Substitutions in a minibinder against a Streptococcus PaaI family thioesterase

The target is a PaaI family thioesterase from Streptococcus: MKDLKLTQIVAFDNAIIEEVGEGHVLVSTVVGQQSLNIYGHAHGGYLFTLCDEVSGLTAMTVGCDTVTIQSNINYLKAAKVGQKLWIQSNMLHNGRTTKVIEVTIKNEGANLLVKGTFTMFVTGLRDSKEDEV

The starting binder is: MKIELDPKDPNNVKVTYKGKTINLRAILFKSGNKTEVFYALSAGGYMDIVRVPEKEATPETLKKIVEDFVKRIQ

Predicted complex (target, then binder):
Amino acid sequence: MKDLKLTQIVAFDNAIIEEVGEGHVLVSTVVGQQSLNIYGHAHGGYLFTLCDEVSGLTAMTVGCDTVTIQSNINYLKAAKVGQKLWIQSNMLHNGRTTKVIEVTIKNEGANLLVKGTFTMFVTGLRDSKEDEV
Amino acid sequence: MKIELDPKDPNNVKVTYKGKTINLRAILFKSGNKTEVFYALSAGGYMDIVRVPEKEATPETLKKIVEDFVKRIQ
């Protein structure tokens, strides 16, 4: 019987966390050929996945594991293969049970390509238990 | 576990463990009277951020963080 092999999500193949702070994350990545739609531009689902993942990372900076429960996204300008993208977050609301995070994608020219807002629901804490230490 | 500095980006450290190479950044963050270290890890398509109090940011803690990350990414 063959072992099942999980396929890595290609969207983050070359992603790098460039900056991190409380409620802030900056990630860079390069658009790959496998992320394109039929028009030769980065697929909307690929761009959404970048924003969603960065939103989750942003919740981690305040000590939380989360799941996305709501999002809103606008695709404002196309991204093309080979372009370097900068995905930046800013936590707008740091509630006990919910976080609201704004995420943008810009190209090297600082043109805004995508803007989204993600509501994350806290599923657990990432620090060692309730003991503070 | 093998640690290599990136001569082109001194804030980015490469850690090799069990055949996996991980990009690691450690960022010191002060907020009020608290100081924490943020460990930002990435390898291939996997990313994670772990924050620890500065006093707990030891080689032993870093080893555990890397071991856990490698386990979760197979």

Nothing here has been assayed, and all structures and effects on binding are a model's predictions.

1. Problem: Label the binder variant V50A as a predicted gain, loss, or neutral for binding against the baseline, meaning the best design so far. Solution: Neutral. Position 50, on binder strand 5, makes no steady contact with the target as either valine or alanine, so the trimmed methyl groups seem dispensable. The starting design remains the baseline.

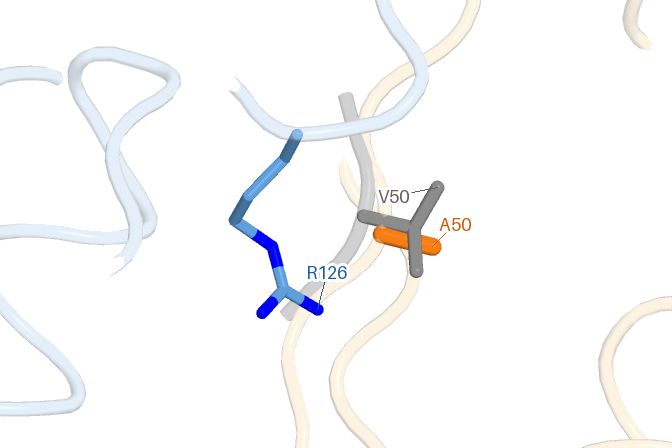
V50A is shown with target R126, with the old side chain gray, the new one orange and the target blue. These views use one predicted model apiece and draw its polar contacts as dashes; the text counts only contacts that most of the models share.

2. Problem: In your opinion, does K55L push the binder's predicted affinity up or down? Solution: Neither direction, it seems. This binder loop position trades a positive charge for a hydrophobic side chain, but neither lysine nor leucine keeps in touch with the target. K55 stays.

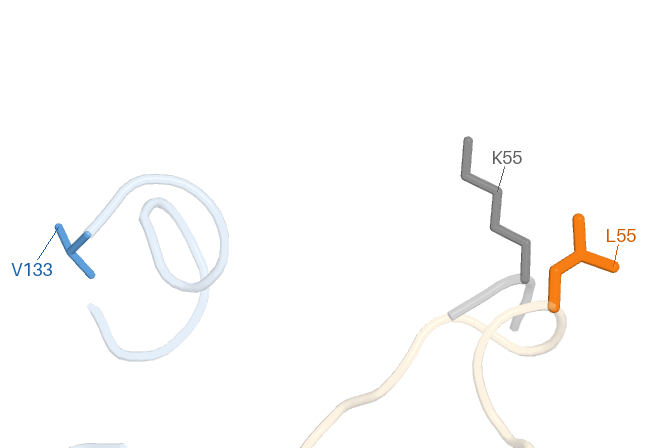
K55L is shown with target V133.

3. Problem: Would G45F/I49T be expected to bind the target any differently from the baseline? Solution: Yes, more weakly. In the baseline, the binder's loop residue G45 forms a backbone hydrogen bond with target F12. I49, on strand 5, rests against target V20, L57 and T61, and its backbone bonds to target R126. The variant cannot be placed reliably on the target. Phenylalanine may strain the loop, and threonine may be too polar for the patch, but this pair cannot separate the effects. Both are dropped.

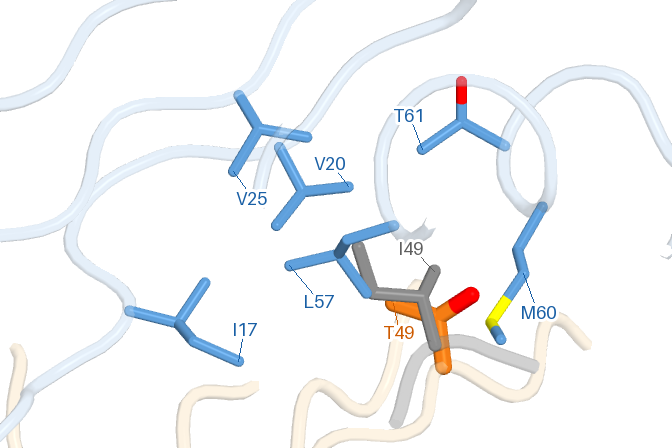
The I49T substitution is shown with target I17, V20, V25, L57, M60 and T61.

4. Problem: Label the F29H variant as gain, loss, or neutral with respect to predicted binding. Solution: Gain. On binder strand 3, phenylalanine lies against target E22, while histidine touches both G21 and E22. A smaller, polar ring plausibly suits this acidic edge. Elsewhere, binder I27 reaches target E19, although binder M47 leaves target V27 and binder R51 loses its salt bridge to target E22. F29H enters the baseline.

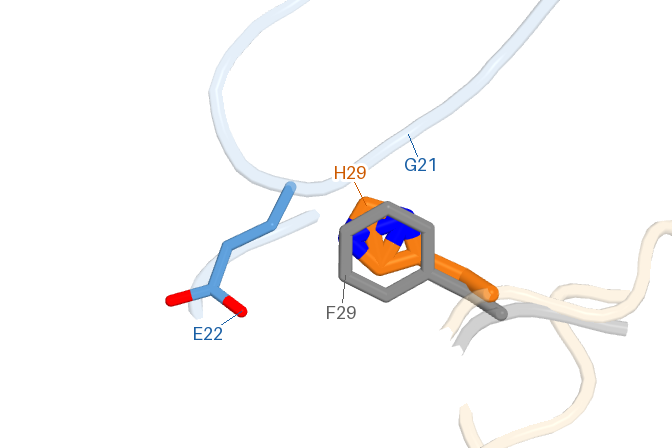
F29H is shown with target G21 and E22.

5. Problem: Does H29W/A40R push the modelled affinity up or down? Solution: Down, and by a lot. Binder H29 normally meets target G21 and E22, and A40, on strand 4, sits against target I17. No dependable bound arrangement emerges for the variant. A long, charged arginine may fit badly where alanine meets a hydrophobic residue, or tryptophan may be too bulky; either or both could be responsible. Neither is kept.

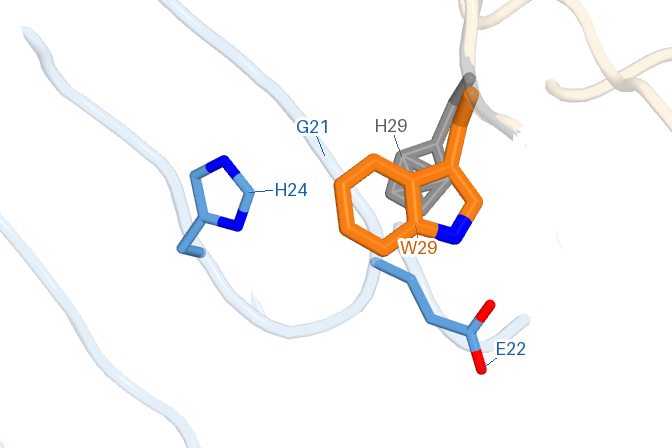
H29W, laid onto the earlier design's pose, is shown with target G21, E22 and H24.

6. Problem: Would R51E leave the binder holding the target any differently in the prediction? Solution: Yes, more weakly. R51, on binder strand 5, hydrogen-bonds to the backbone of target T61, leans on T61 and V62, and forms a salt bridge with target D127. With glutamate, the binder's placement becomes uncertain. The likely reason is that this shorter side chain cannot donate that hydrogen bond and brings a negative charge toward an acidic surface. R51 stays.

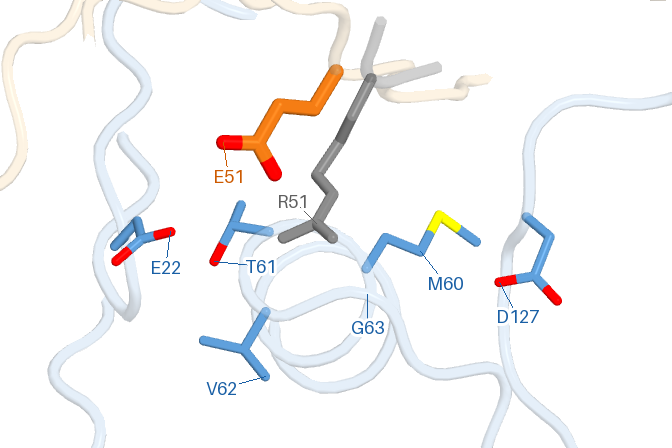
R51E is shown with target E22, T61, V62 and D127.

7. Problem: Is the R72V variant a gain, a loss, or neutral for computed binding? Solution: Neutral. R72, on the binder's helix, touches target L6, shares a backbone hydrogen bond with it, and lies near the similarly charged target R126. Valine removes that charge and contacts target L4 and L6, but lacks the hydrogen bond. Binder M47 regains target V27, while binder I27 and I73 lose target E19 and L6, respectively. These exchanges may cancel, and the baseline stands.

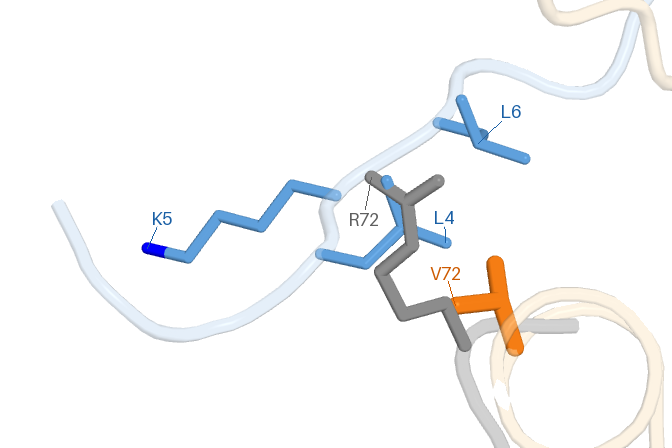
R72V is shown with target L4, K5 and L6.

8. Problem: What is your view on whether I49T alone moves the predicted affinity up or down? Solution: Down, sharply. Isoleucine here fills the largely hydrophobic patch of target V20, L57 and T61, with a backbone bond to target R126. Threonine is also branched, but it is smaller and carries a hydroxyl, and the variant finds no convincing position on the target. Lost nonpolar packing is the probable cause. I49T is therefore harmful even without G45F, and it is discarded.

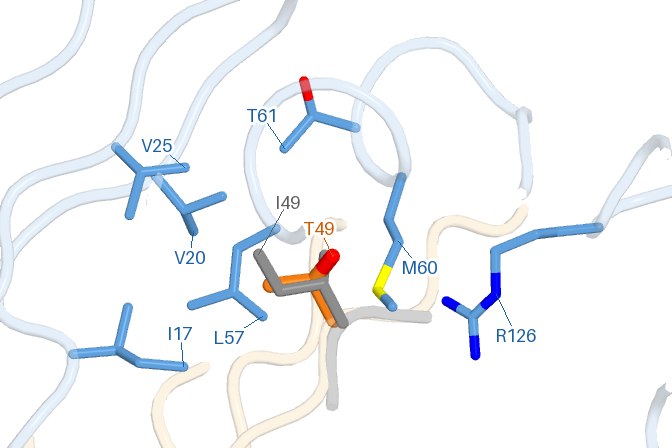
I49T is shown with target residues including V20, L57, T61 and R126.

9. Problem: Would E36R be predicted to bind any differently from the baseline? Solution: Yes, more strongly. E36, on binder strand 4, has no lasting target contact in the baseline. Arginine forms salt bridges with target E22 and D131 and lies along D131, suggesting that a positive charge complements this acidic region. Binder H29 adds a hydrogen bond to the backbone of target E22, and binder P53 meets target D131, while binder I27 loses target E19. E36R is carried forward.

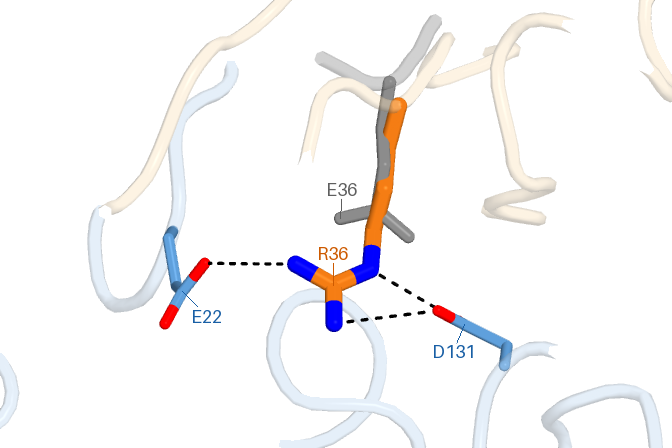
E36R is shown with target E22 and D131.

10. Problem: Label the G32E/K64R variant as gain, loss, or neutral with respect to modelled binding. Solution: Gain. Neither the binder's loop position 32 nor its helix position 64 steadily engages the target, before or after. Binder S42 gains a hydrogen bond to the backbone of target I17, and binder R36 loses its packing against target D131. The contacts do not clearly explain the improvement, and neither substitution can be credited alone. Both join the baseline.

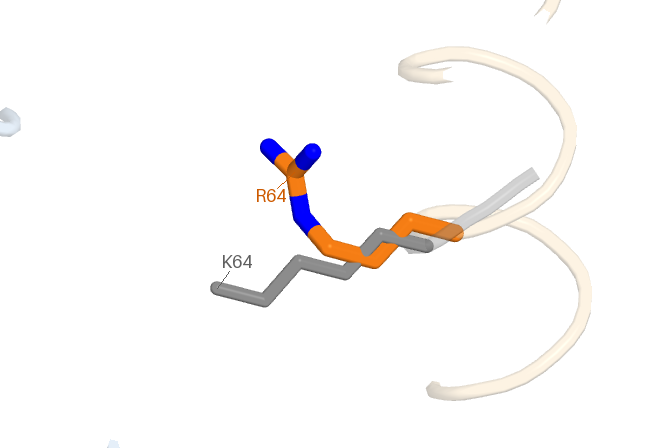
The K64R substitution is shown, with no target residue close enough to draw.

11. Problem: Do you expect I49M to push the computed affinity up or down? Solution: Down. Binder I49 now nestles among target I17, V20, L57 and T61. Methionine keeps T61 and the backbone bond to target R126 and reaches target M60, but gives up I17, V20 and L57. A new backbone bond between binder G45 and target I9 does not compensate. Taken with I49T, this suggests that the site needs both hydrophobicity and a compact, branched shape. I49 stays.

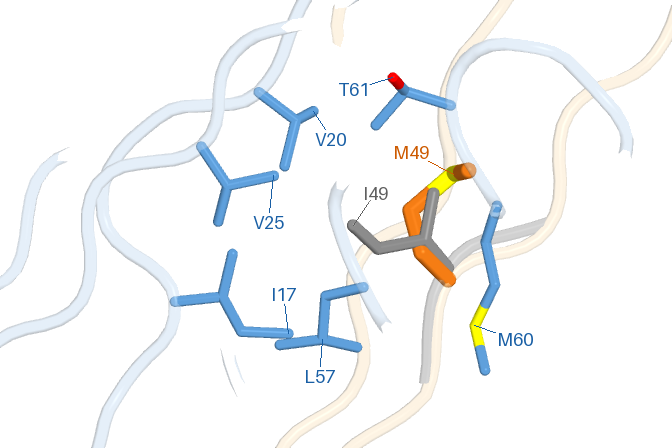
I49M is shown with target I17, V20, V25, L57, M60 and T61.

12. Problem: Would H29Y change how strongly the binder is expected to hold the target? Solution: No, essentially not. Tyrosine on strand 3 touches target G21 and E22, just as histidine does. Both rings carry a polar group, which may be why they serve about equally well beside the glutamate. The baseline keeps H29.

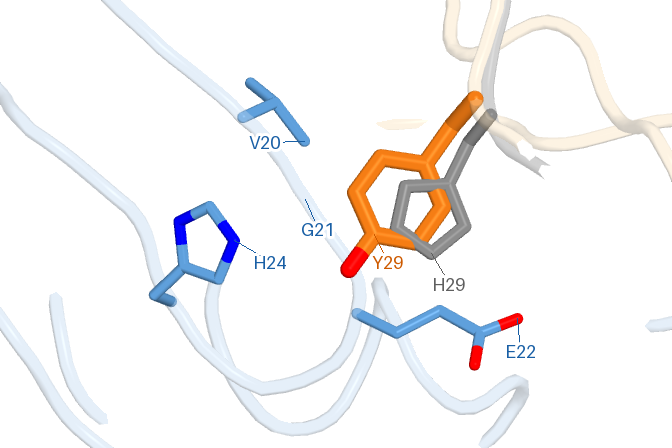
H29Y is shown with target V20, G21, E22 and H24.

13. Problem: Classify R72E as a predicted gain, loss, or neutral for binding. Solution: Neutral. In this baseline, the helix residue R72 touches target M1 and L6 and bonds to the L6 backbone; glutamate retains only the packing against L6. Binder G45 gains a backbone bond to target I9 and binder D48 meets target L6, while binder R25 loses its hydrogen bond to target I17 and its salt bridge to target E18. With valine also tolerated, charge at position 72 seems to matter little. R72 is retained.

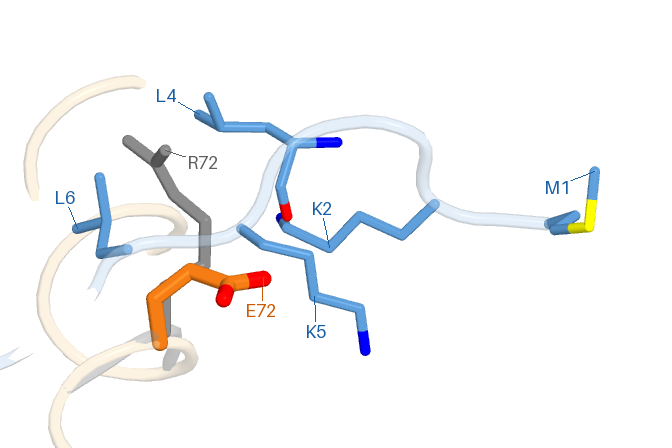
R72E is shown with target M1, K2, L4, K5 and L6.

14. Problem: In your opinion, does I27T send the predicted affinity up or down? Solution: Up. I27, on binder strand 3, rests on target V20, whereas threonine only grazes target I17. Its neighbors shift: binder H29 gains target E19 and V20, and binder R25 moves onto target I16, giving up its hydrogen bond to I17 and its packing and salt bridge with E18. The smaller side chain may let the strand settle differently, since threonine's own contact hardly explains the result. I27T enters the baseline.

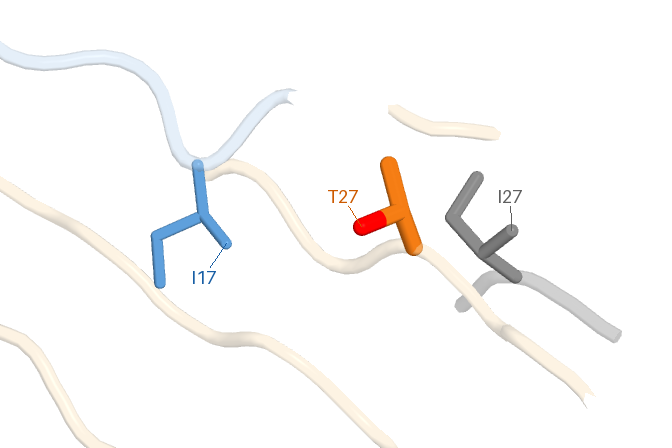
I27T is shown with target I17, with the old binder laid onto the new pose.

15. Problem: Would N12R/L28G leave the modelled binding any different from the baseline's? Solution: No, essentially no different. These positions, on binder strands 2 and 3, have no persistent target contact in either design. Glycine often destabilizes a strand, but no net cost to predicted binding appears for this pair. Neither substitution is adopted.

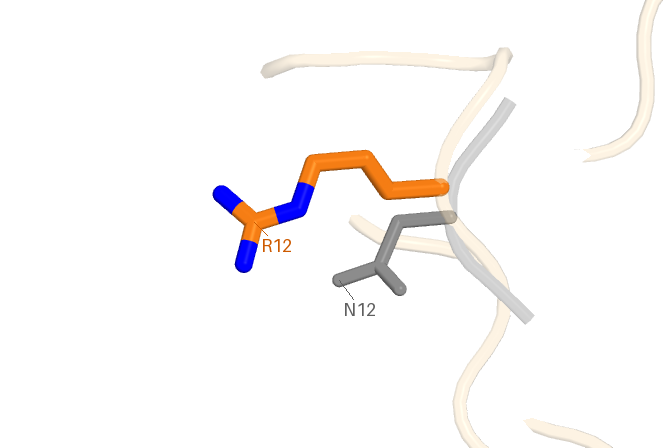
The N12R substitution is shown, with no target residue near enough to include.

16. Problem: Label the E56P variant as gain, loss, or neutral with respect to predicted binding. Solution: Loss, and a large one. E56, in a binder loop, sits near the like charge of target E130; proline removes that pairing and makes no steady contact. Binder R25 trades target I16 for a backbone hydrogen bond with I17, and binder H29 loses target E19 and V20. Binder M47 meets target E53, and binder R51 pairs with target E130. Proline's restricted backbone may distort the loop and shift the interface, though the contacts alone do not account for so large a drop. E56 stays.

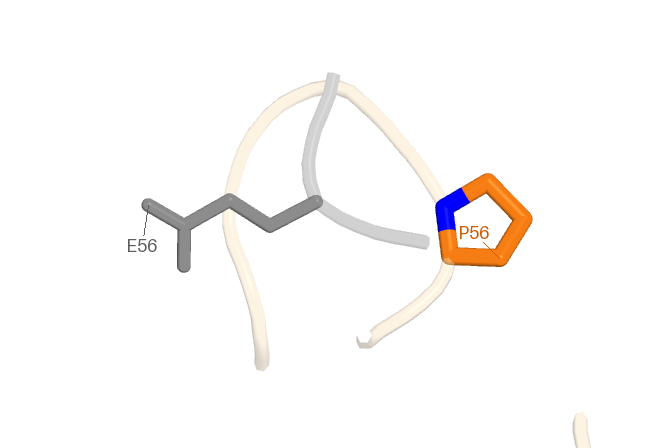
E56P is shown with the old binder laid onto the new pose and no target residue close enough to draw.

17. Problem: Does E56D push the binder's expected affinity up or down? Solution: Neither direction, it seems. Aspartate keeps the loop's negative charge near target E130 and is also close to target D131, while binder E32 gains a hydrogen bond to the backbone of target E22. Shortening the side chain while preserving charge and backbone freedom apparently changes little. The baseline is unchanged.

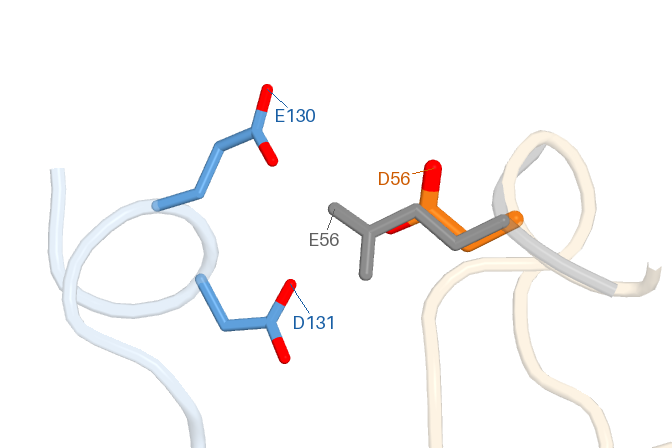
E56D is shown with target E130 and D131.

18. Problem: Would V13I be predicted to bind the target any differently from the baseline? Solution: No, essentially no differently. The substitution slightly enlarges a hydrophobic side chain on binder strand 2, where neither residue maintains contact with the target. V13 stays.

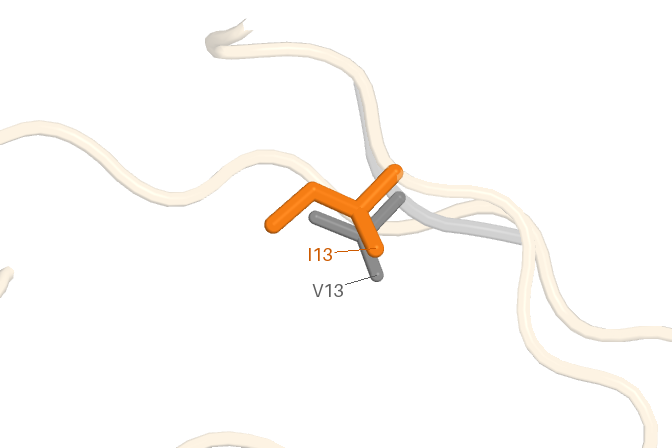
V13I is shown, with no target residue close enough to draw.

The best design overall carries I27T/F29H/G32E/E36R/K64R and is predicted to bind far better than the start, with a confidently modelled interface. Its sequence is: MKIELDPKDPNNVKVTYKGKTINLRATLHKSENKTRVFYALSAGGYMDIVRVPEKEATPETLKRIVEDFVKRIQ

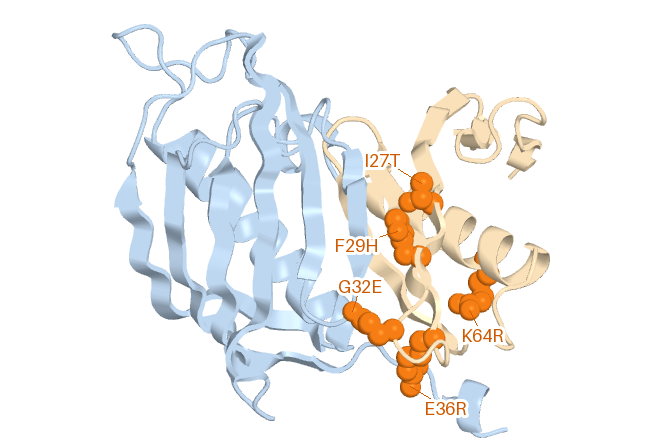
The final complex is shown with the target pale blue, the binder pale orange and the side chains that differ from the start as orange spheres.

The predictions favor a binder whose strands cover the target's hydrophobic patch with well-fitted nonpolar side chains. In the final design, binder I49 contacts target V20, V25, L57, M60 and T61, and isoleucine outperforms both threonine and methionine there. Around it, binder F38 covers target V20, G21 and T61, binder M47 meets target F12, I17 and L57, and the small binder A40 fits against target I17, though none of these is varied alone.

At the rim, the predictions favor complementary charges and polar groups. Binder R51 pairs with target E22 and D127, and binder D48 with target R126. Arginine is preferred to glutamate at binder position 36, although its salt bridges do not persist in the final model. Strand 3 does best with a polar ring at 29, histidine or tyrosine, and with threonine in place of isoleucine at 27. G32E/K64R is supported only as a pair, with binder E32 ultimately hydrogen-bonding to target H24.

The substitutions tried at binder positions 12, 13, 28, 50, 55 and 72 make little difference. The ones to avoid, according to the predictions, are threonine or methionine at 49, glutamate at 51, proline at 56, and the bulky combination H29W/A40R.